Fitting a helical minibinder to a DUF3846 domain-containing protein

The chemical problem at this site is how to cover a largely greasy surface while accommodating the charged residues around it. The target, a DUF3846 domain-containing protein from a Hydrogenedentes bacterium, presents leucines, phenylalanines and valines, mostly on helices, bordered by lysine, arginine and glutamate. The binder is a 64-residue miniprotein that meets it with two helices. All the structures and effects described here are model-based predictions, and none has been tested by experiment.

Target sequence: MATFATESDVRLKFQLNDAVLVTSDVIELSIGDAHQELLRFLDEAYAVGEPPYALVLGETLLAGTHLFRSLAAKEAFEQKHVRVGGQQLQEGARFASLNAVAALTEDEAWRVLAPYLAAFPPRSVAAVTASTPVLGTEE

Starting binder: SEEELAERITDVIARIFNIAIEIQAAERELEEEDEDEGEEVEEEIEELDAAFNEALEELRRLPS

At the start, the binder's first helix lays Ala14, Phe17, Ala20 and Ile21 along the target's nonpolar surface, while its second helix contributes Phe52, Leu56 and Leu59. Every mutation is in the binder, and each round is compared with the current lead, initially this starting design.

Round 1 puts glutamate in place of Asp11 and glutamine in place of Leu30, and predicted binding remains comparable. Asp11 forms a salt bridge with the target's Lys13, which the longer glutamate does not keep, while position 30 has no stable contact either way. That bridge appears dispensable here. The lead is unchanged.

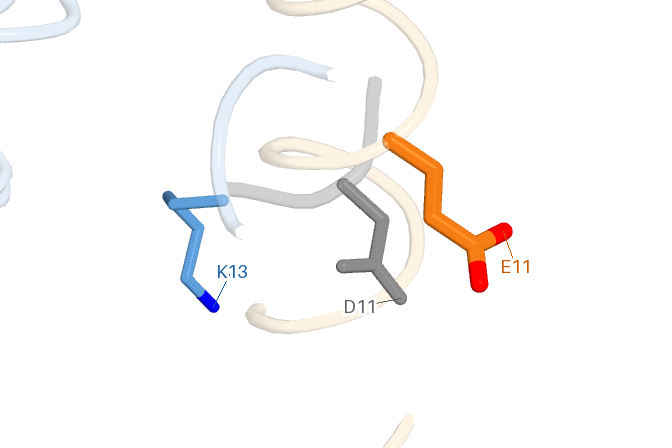
Glutamate in place of Asp11 near the target's Lys13, with the old side chain gray, the new one orange and target residues blue. Dashes in these pictures mark polar contacts in a single prediction; the discussion ignores those that don't recur across predictions.

Should round 2's methionine in place of Gln24 and glutamine in place of Glu27 be adopted, the target is expected to be held about equally tightly. Gln24 only grazes the target's Leu71, whereas methionine rests against Leu71 and Lys74. Position 27 gives up salt bridges to the target's Arg83 and Arg94, and the binder shifts, with its Arg28 now pairing with the target's Glu78. Gains and losses may cancel, and neither mutation is kept.

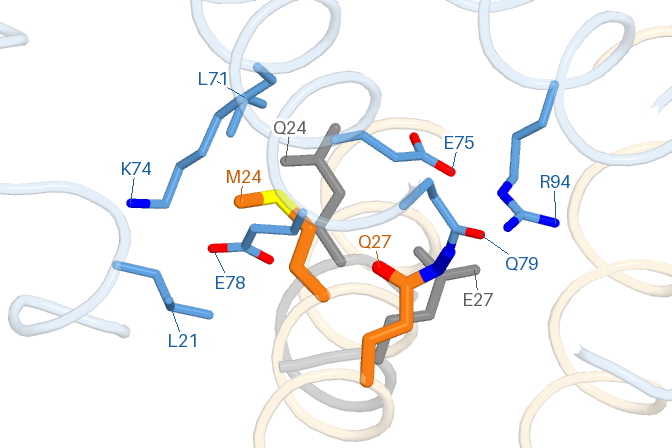
Methionine in place of Gln24 and glutamine in place of Glu27, with the target's Leu71, Lys74, Glu75 and Arg94.

In round 3, leucine in place of Ala20 makes the modelled binder stick less tightly. Alanine sits against the target's Leu98, and with leucine the complex has no reliable predicted arrangement. There may be too little room for the larger side chain, so alanine stays.

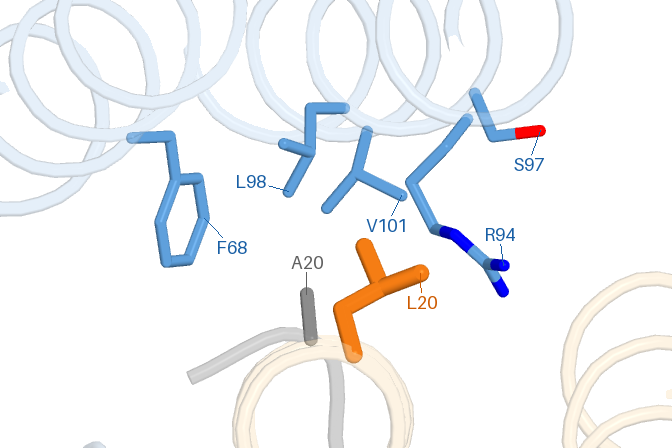
Leucine in place of Ala20, with the target's Phe68, Leu98 and Val101.

Predicted binding after round 4, with aspartate in place of Gln24, remains comparable. A glancing contact with the target's Leu71 gives way to a negative charge near its Glu75. That pairing offers no attraction, yet shows no clear cost either. The mutation is set aside.

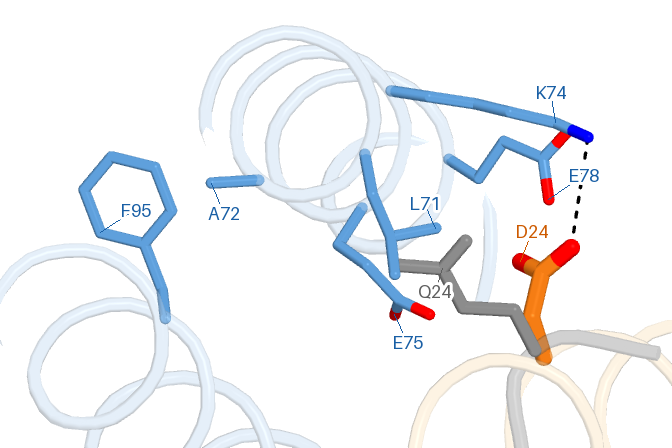
Aspartate in place of Gln24, with the target's Leu71, Lys74 and Glu75.

With lysine in place of Ala25 in round 5, the target should be held about as tightly as before. Alanine just brushes the target's Leu21, while lysine lies against it and forms a salt bridge with the target's Asp18. However, the binder's Asn18 loses a backbone hydrogen bond and its Ile21 loses contact with Leu21, which may offset the gain. The lead stands.

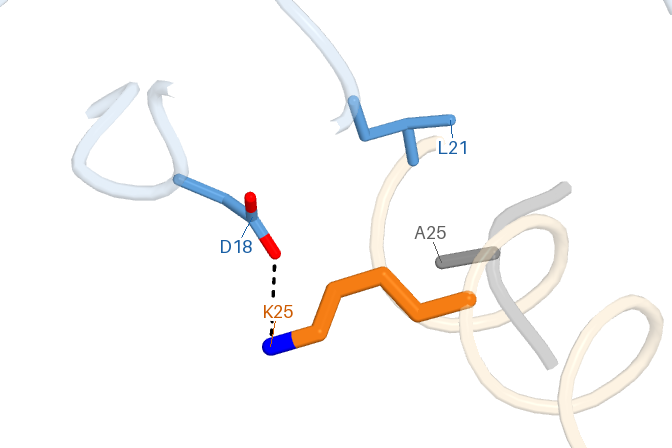
Lysine in place of Ala25, with the target's Asp18 and Leu21.

Round 6 tries lysine in place of Ala20, and the binder is predicted to stick less tightly. Where alanine meets the target's Leu98, lysine yields no dependable model of the complex. Its charge may be unwelcome, but uncharged leucine also lost ground, so size is the likelier common cause. Alanine is retained.

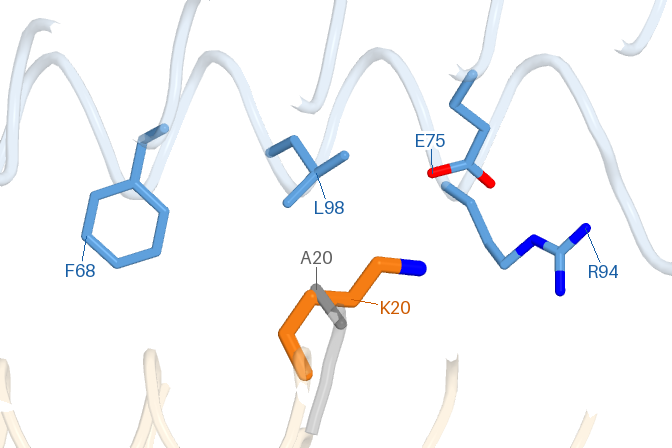
Lysine in place of Ala20, with the target's Phe68, Glu75 and Leu98.

After isoleucine in place of Gln24 in round 7, computed binding is about the same. Instead of skimming the target's Leu71, the side chain settles against its Leu21. The binder's Ile21 swaps that same leucine for the target's Leu16, and its Ile23 leaves the target's Arg94. This looks like a reshuffling of contacts, and it is not carried forward.

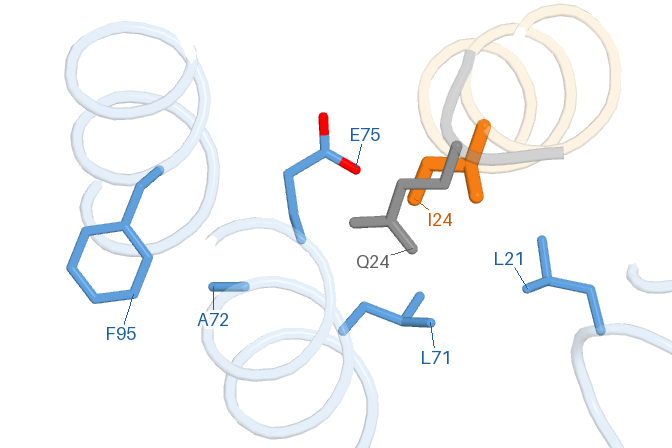
Isoleucine in place of Gln24, with the target's Leu21, Leu71 and Glu75.

Should round 8's leucine in place of Phe17 be adopted, the target is predicted to be held far more tightly. Phenylalanine touches the target's Phe14 and Phe68, and leucine keeps both while also reaching Leu16 and Leu67. A compact, branched side chain probably fits this hydrophobic pocket better than a flat ring. Elsewhere, the binder's Ile13 meets the target's Phe14, and its Gln24 gains a hydrogen bond to the backbone of the target's Leu71. This becomes the current lead.

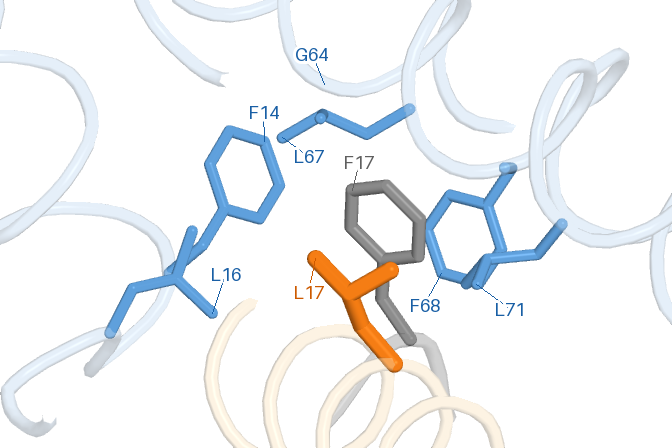
Leucine in place of Phe17, with the target's Phe14, Leu16, Leu67 and Phe68.

In round 9, valine in place of Gln24 and methionine in place of Ile45 make the modelled binder stick far less tightly. No trustworthy bound arrangement emerges. Valine cannot make glutamine's new hydrogen bond, while Ile45 has no lasting target contact to lose. That casts suspicion on position 24, but the paired mutations cannot be separated. Both are dropped.

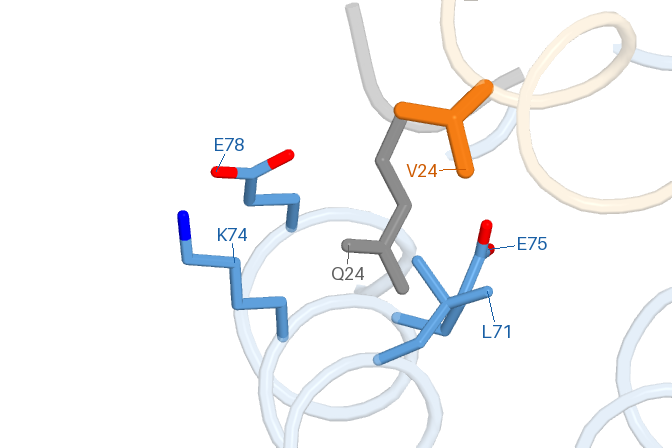
Valine in place of Gln24, with the target's Leu71, Lys74 and Glu75.

Predicted binding after round 10, with tyrosine in place of Ala20 and aspartate in place of Glu22, deteriorates sharply. Alanine lightly touches the target's Leu71 and Leu98, whereas tyrosine presses on both and hydrogen bonds to Glu75 and the Leu71 backbone. Meanwhile, the binder's Leu17 loses the target's Leu67, its Ile21 loses Leu71, and its Gln24 loses the backbone bond. The ring may be displacing its neighbors, although position 22 also gives up a faint contact with the target's Leu21. Neither mutation is kept.

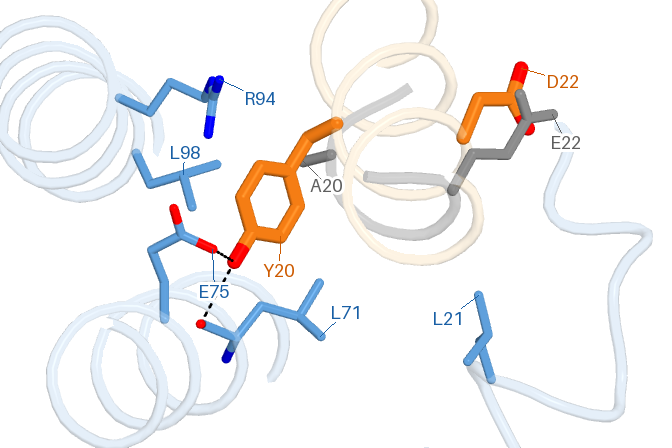
Tyrosine in place of Ala20 and aspartate in place of Glu22, with the target's Leu21, Leu71, Glu75 and Leu98.

With histidine in place of Gln24 in round 11, the target is expected to be held more weakly. Histidine still lies against the target's Leu71 and Lys74 but lacks the backbone hydrogen bond, and contacts rearrange around the target's Lys13 and Phe14. Position 24 tolerated substitutions before that bond appeared, so its new sensitivity plausibly reflects the new role. Glutamine stays.

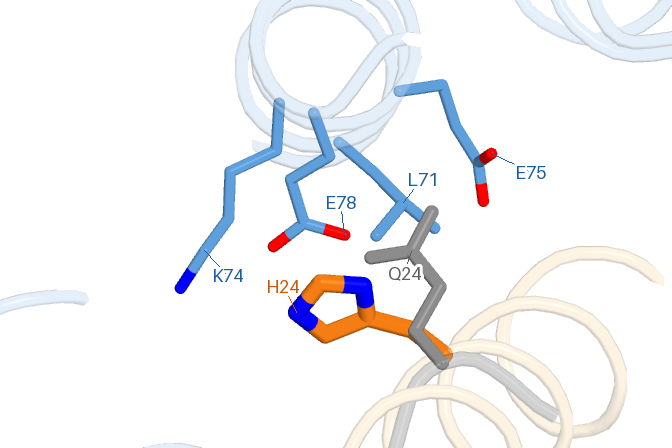
Histidine in place of Gln24, with the target's Leu71, Lys74 and Glu75.

Round 12 puts tryptophan in place of Leu59, and the binder is predicted to stick much less tightly. Leucine, on the second helix, rests on the target's Leu104. With tryptophan there is no convincing model of the complex, perhaps because the large ring does not fit. The lead is unchanged.

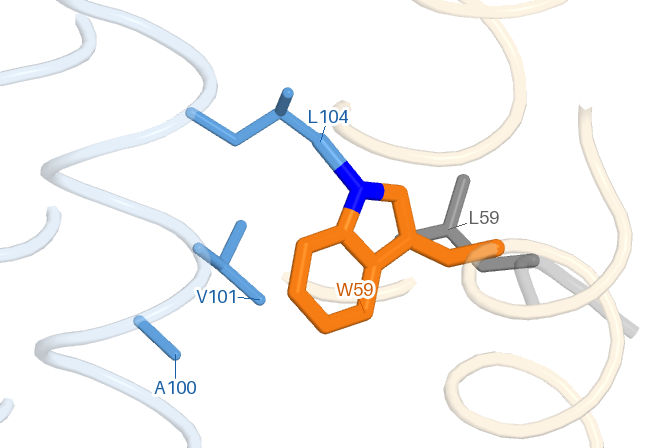
Tryptophan in place of Leu59, with the target's Ala100, Val101 and Leu104.

After leucine in place of Gln24 in round 13, computed binding deteriorates greatly. The side chain trades its hydrogen bond and its contacts with the target's Leu71 and Lys74 for a contact with Glu75, a poor partner for a hydrocarbon. The binder's Leu17 also loses the target's Leu67, suggesting that glutamine helps seat the helix in this lead. Leucine is not adopted.

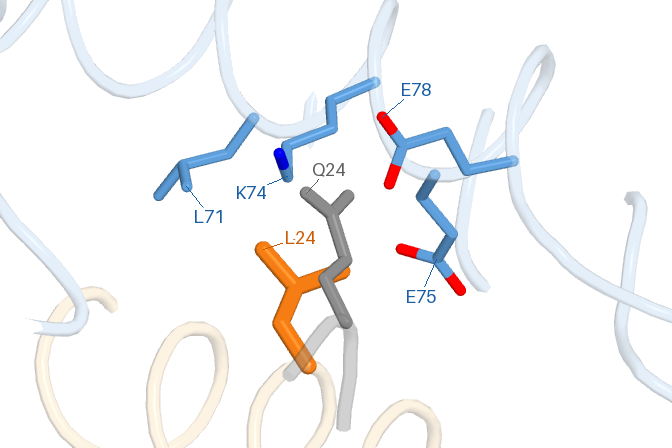
Leucine in place of Gln24, with the target's Leu71, Lys74 and Glu75.

Should round 14's alanine in place of Leu59 be adopted, the target is predicted to be held far more weakly. Alanine scarcely reaches the target's Leu104, and the binder's Ile13 picking up that contact evidently does not compensate. Taken with tryptophan, this suggests that position 59 needs a medium-sized hydrophobic side chain. Leucine remains.

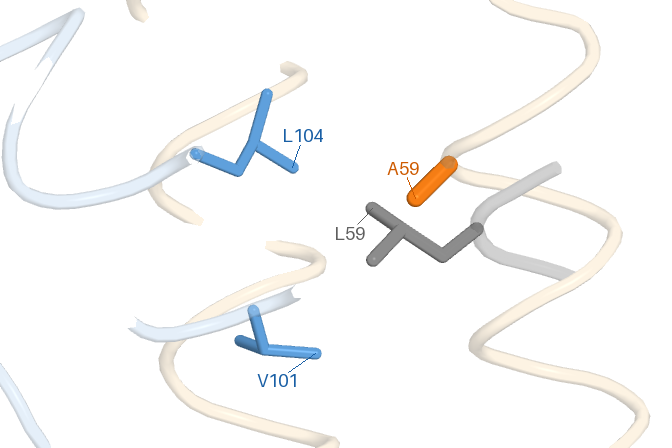
Alanine in place of Leu59, with the target's Val101 and Leu104.

In round 15, isoleucine in place of Leu56 makes the modelled binder stick more tightly. Both side chains lie against the target's Ser97, so the contacts do not explain the gain. The isoleucine version becomes the current lead.

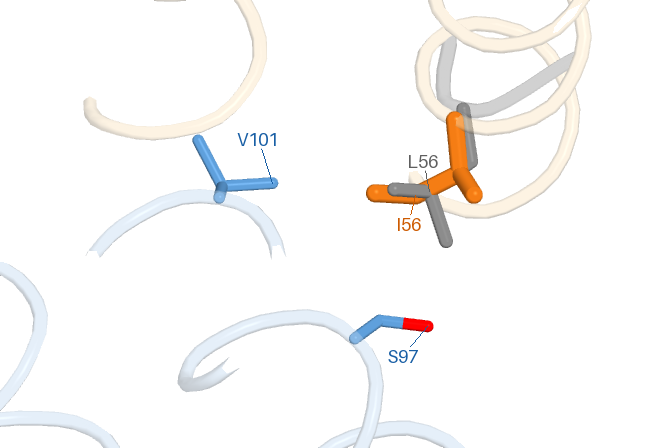
Isoleucine in place of Leu56, with the target's Ser97 and Val101.

Predicted binding after round 16, with aspartate in place of Thr10 and leucine in place of Ile19, improves. Threonine by now merely leans on the target's Lys13, whereas aspartate forms a salt bridge with it. Position 19 has no stable target contact before or after. The binder's Ala20 also settles on the target's Leu98, and its Gln24 adds a hydrogen bond to the target's Glu75. Charge pairing is a plausible contributor, but neither mutation is tested alone. Both join the current lead.

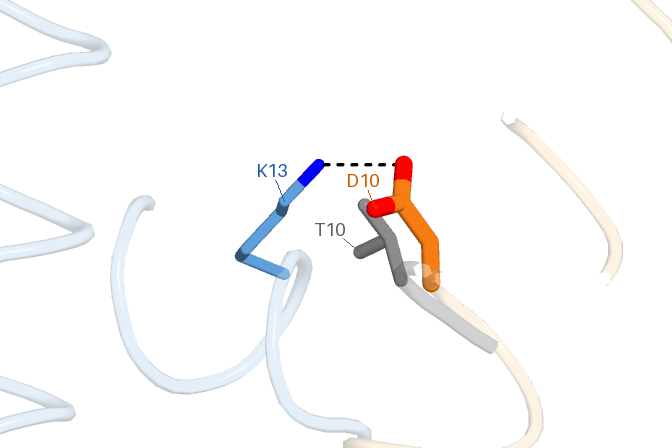
Aspartate in place of Thr10, with the target's Lys13.

With lysine in place of Leu17 in round 17, the target is expected to be held far more weakly. Leucine nestles among the target's Phe14, Leu16, Leu67 and Phe68, and lysine leaves no reliable bound arrangement. Burying a charge in this oily pocket is probably too costly. Leucine is kept.

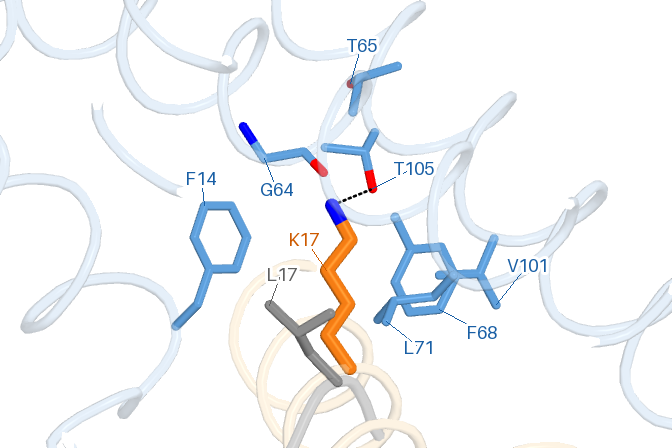
Lysine in place of Leu17, with the target's Phe14, Phe68 and Leu71.

Round 18 tries tryptophan in place of Ala20, and the binder is predicted to stick far less tightly. Tryptophan keeps alanine's contact with the target's Leu98, reaches Leu71 and hydrogen bonds to Glu75. Yet the binder's Leu17, Ile21 and Gln24 lose the same interactions they lost in the tyrosine round. Bulk here seems to gain local contacts at the expense of the helix's overall fit, so alanine stays.

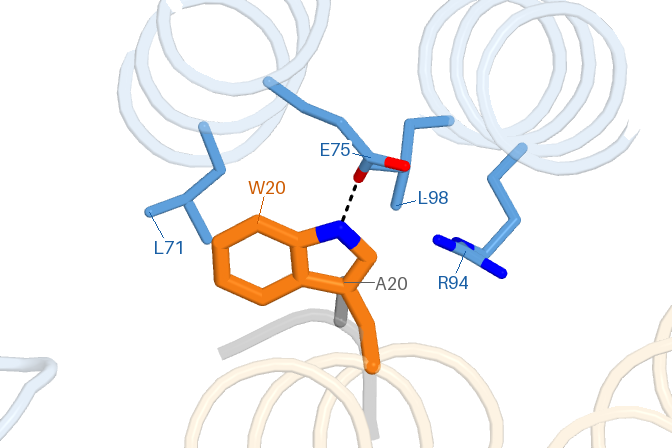
Tryptophan in place of Ala20, with the target's Leu71, Glu75 and Leu98.

After leucine in place of Ile23 in round 19, computed binding remains comparable. Either side chain rests against the target's Arg94, though the binder's Ala20 loses contact with the target's Leu98. Branching appears to matter little here, and the lead stands.

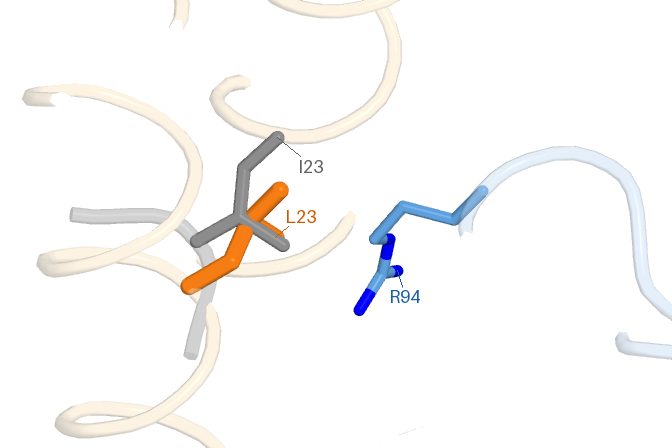
Leucine in place of Ile23, with the target's Arg94.

The best design overall is the one from round 16, carrying Asp10, Leu17, Leu19 and Ile56. Its interface is modelled with confidence, and it is predicted to bind far better than the starting design.

Final binder: SEEELAERIDDVIARILNLAIEIQAAERELEEEDEDEGEEVEEEIEELDAAFNEAIEELRRLPS

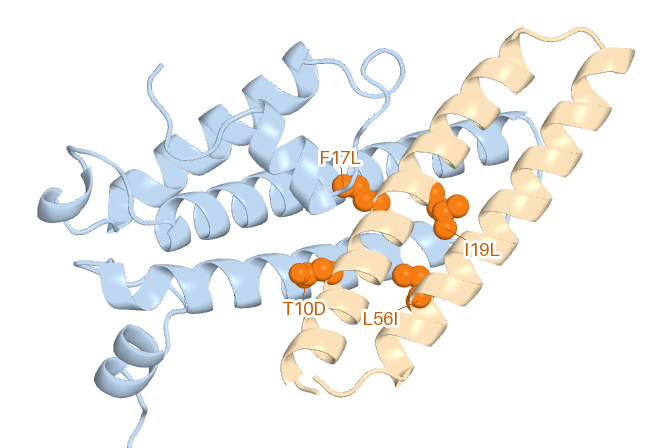
The whole final complex, with the target pale blue, the binder pale orange and the side chains that differ from the start as orange spheres.

For this target, the predictions favor a closely fitted hydrophobic center. That means leucine at binder position 17, in the pocket formed by the target's Phe14, Leu16, Leu67 and Phe68, and a small alanine at position 20, against the target's Leu98. On the second helix they favor isoleucine at 56 and leucine at 59, facing the target's Ser97 and Leu104. The binder's Ile13, Ile21 and Phe52 extend the packing and its Asn18 bonds to the target's backbone, though these positions were never varied.

At the edges, the predictions favor glutamine at binder position 24, able to hydrogen bond to the target's Leu71 backbone and Glu75, and more tentatively aspartate at 10, opposite the target's Lys13. They argue against a charge at 17, bulk at 20, a much larger or smaller side chain at 59, and giving up glutamine at 24 once its backbone hydrogen bond has formed.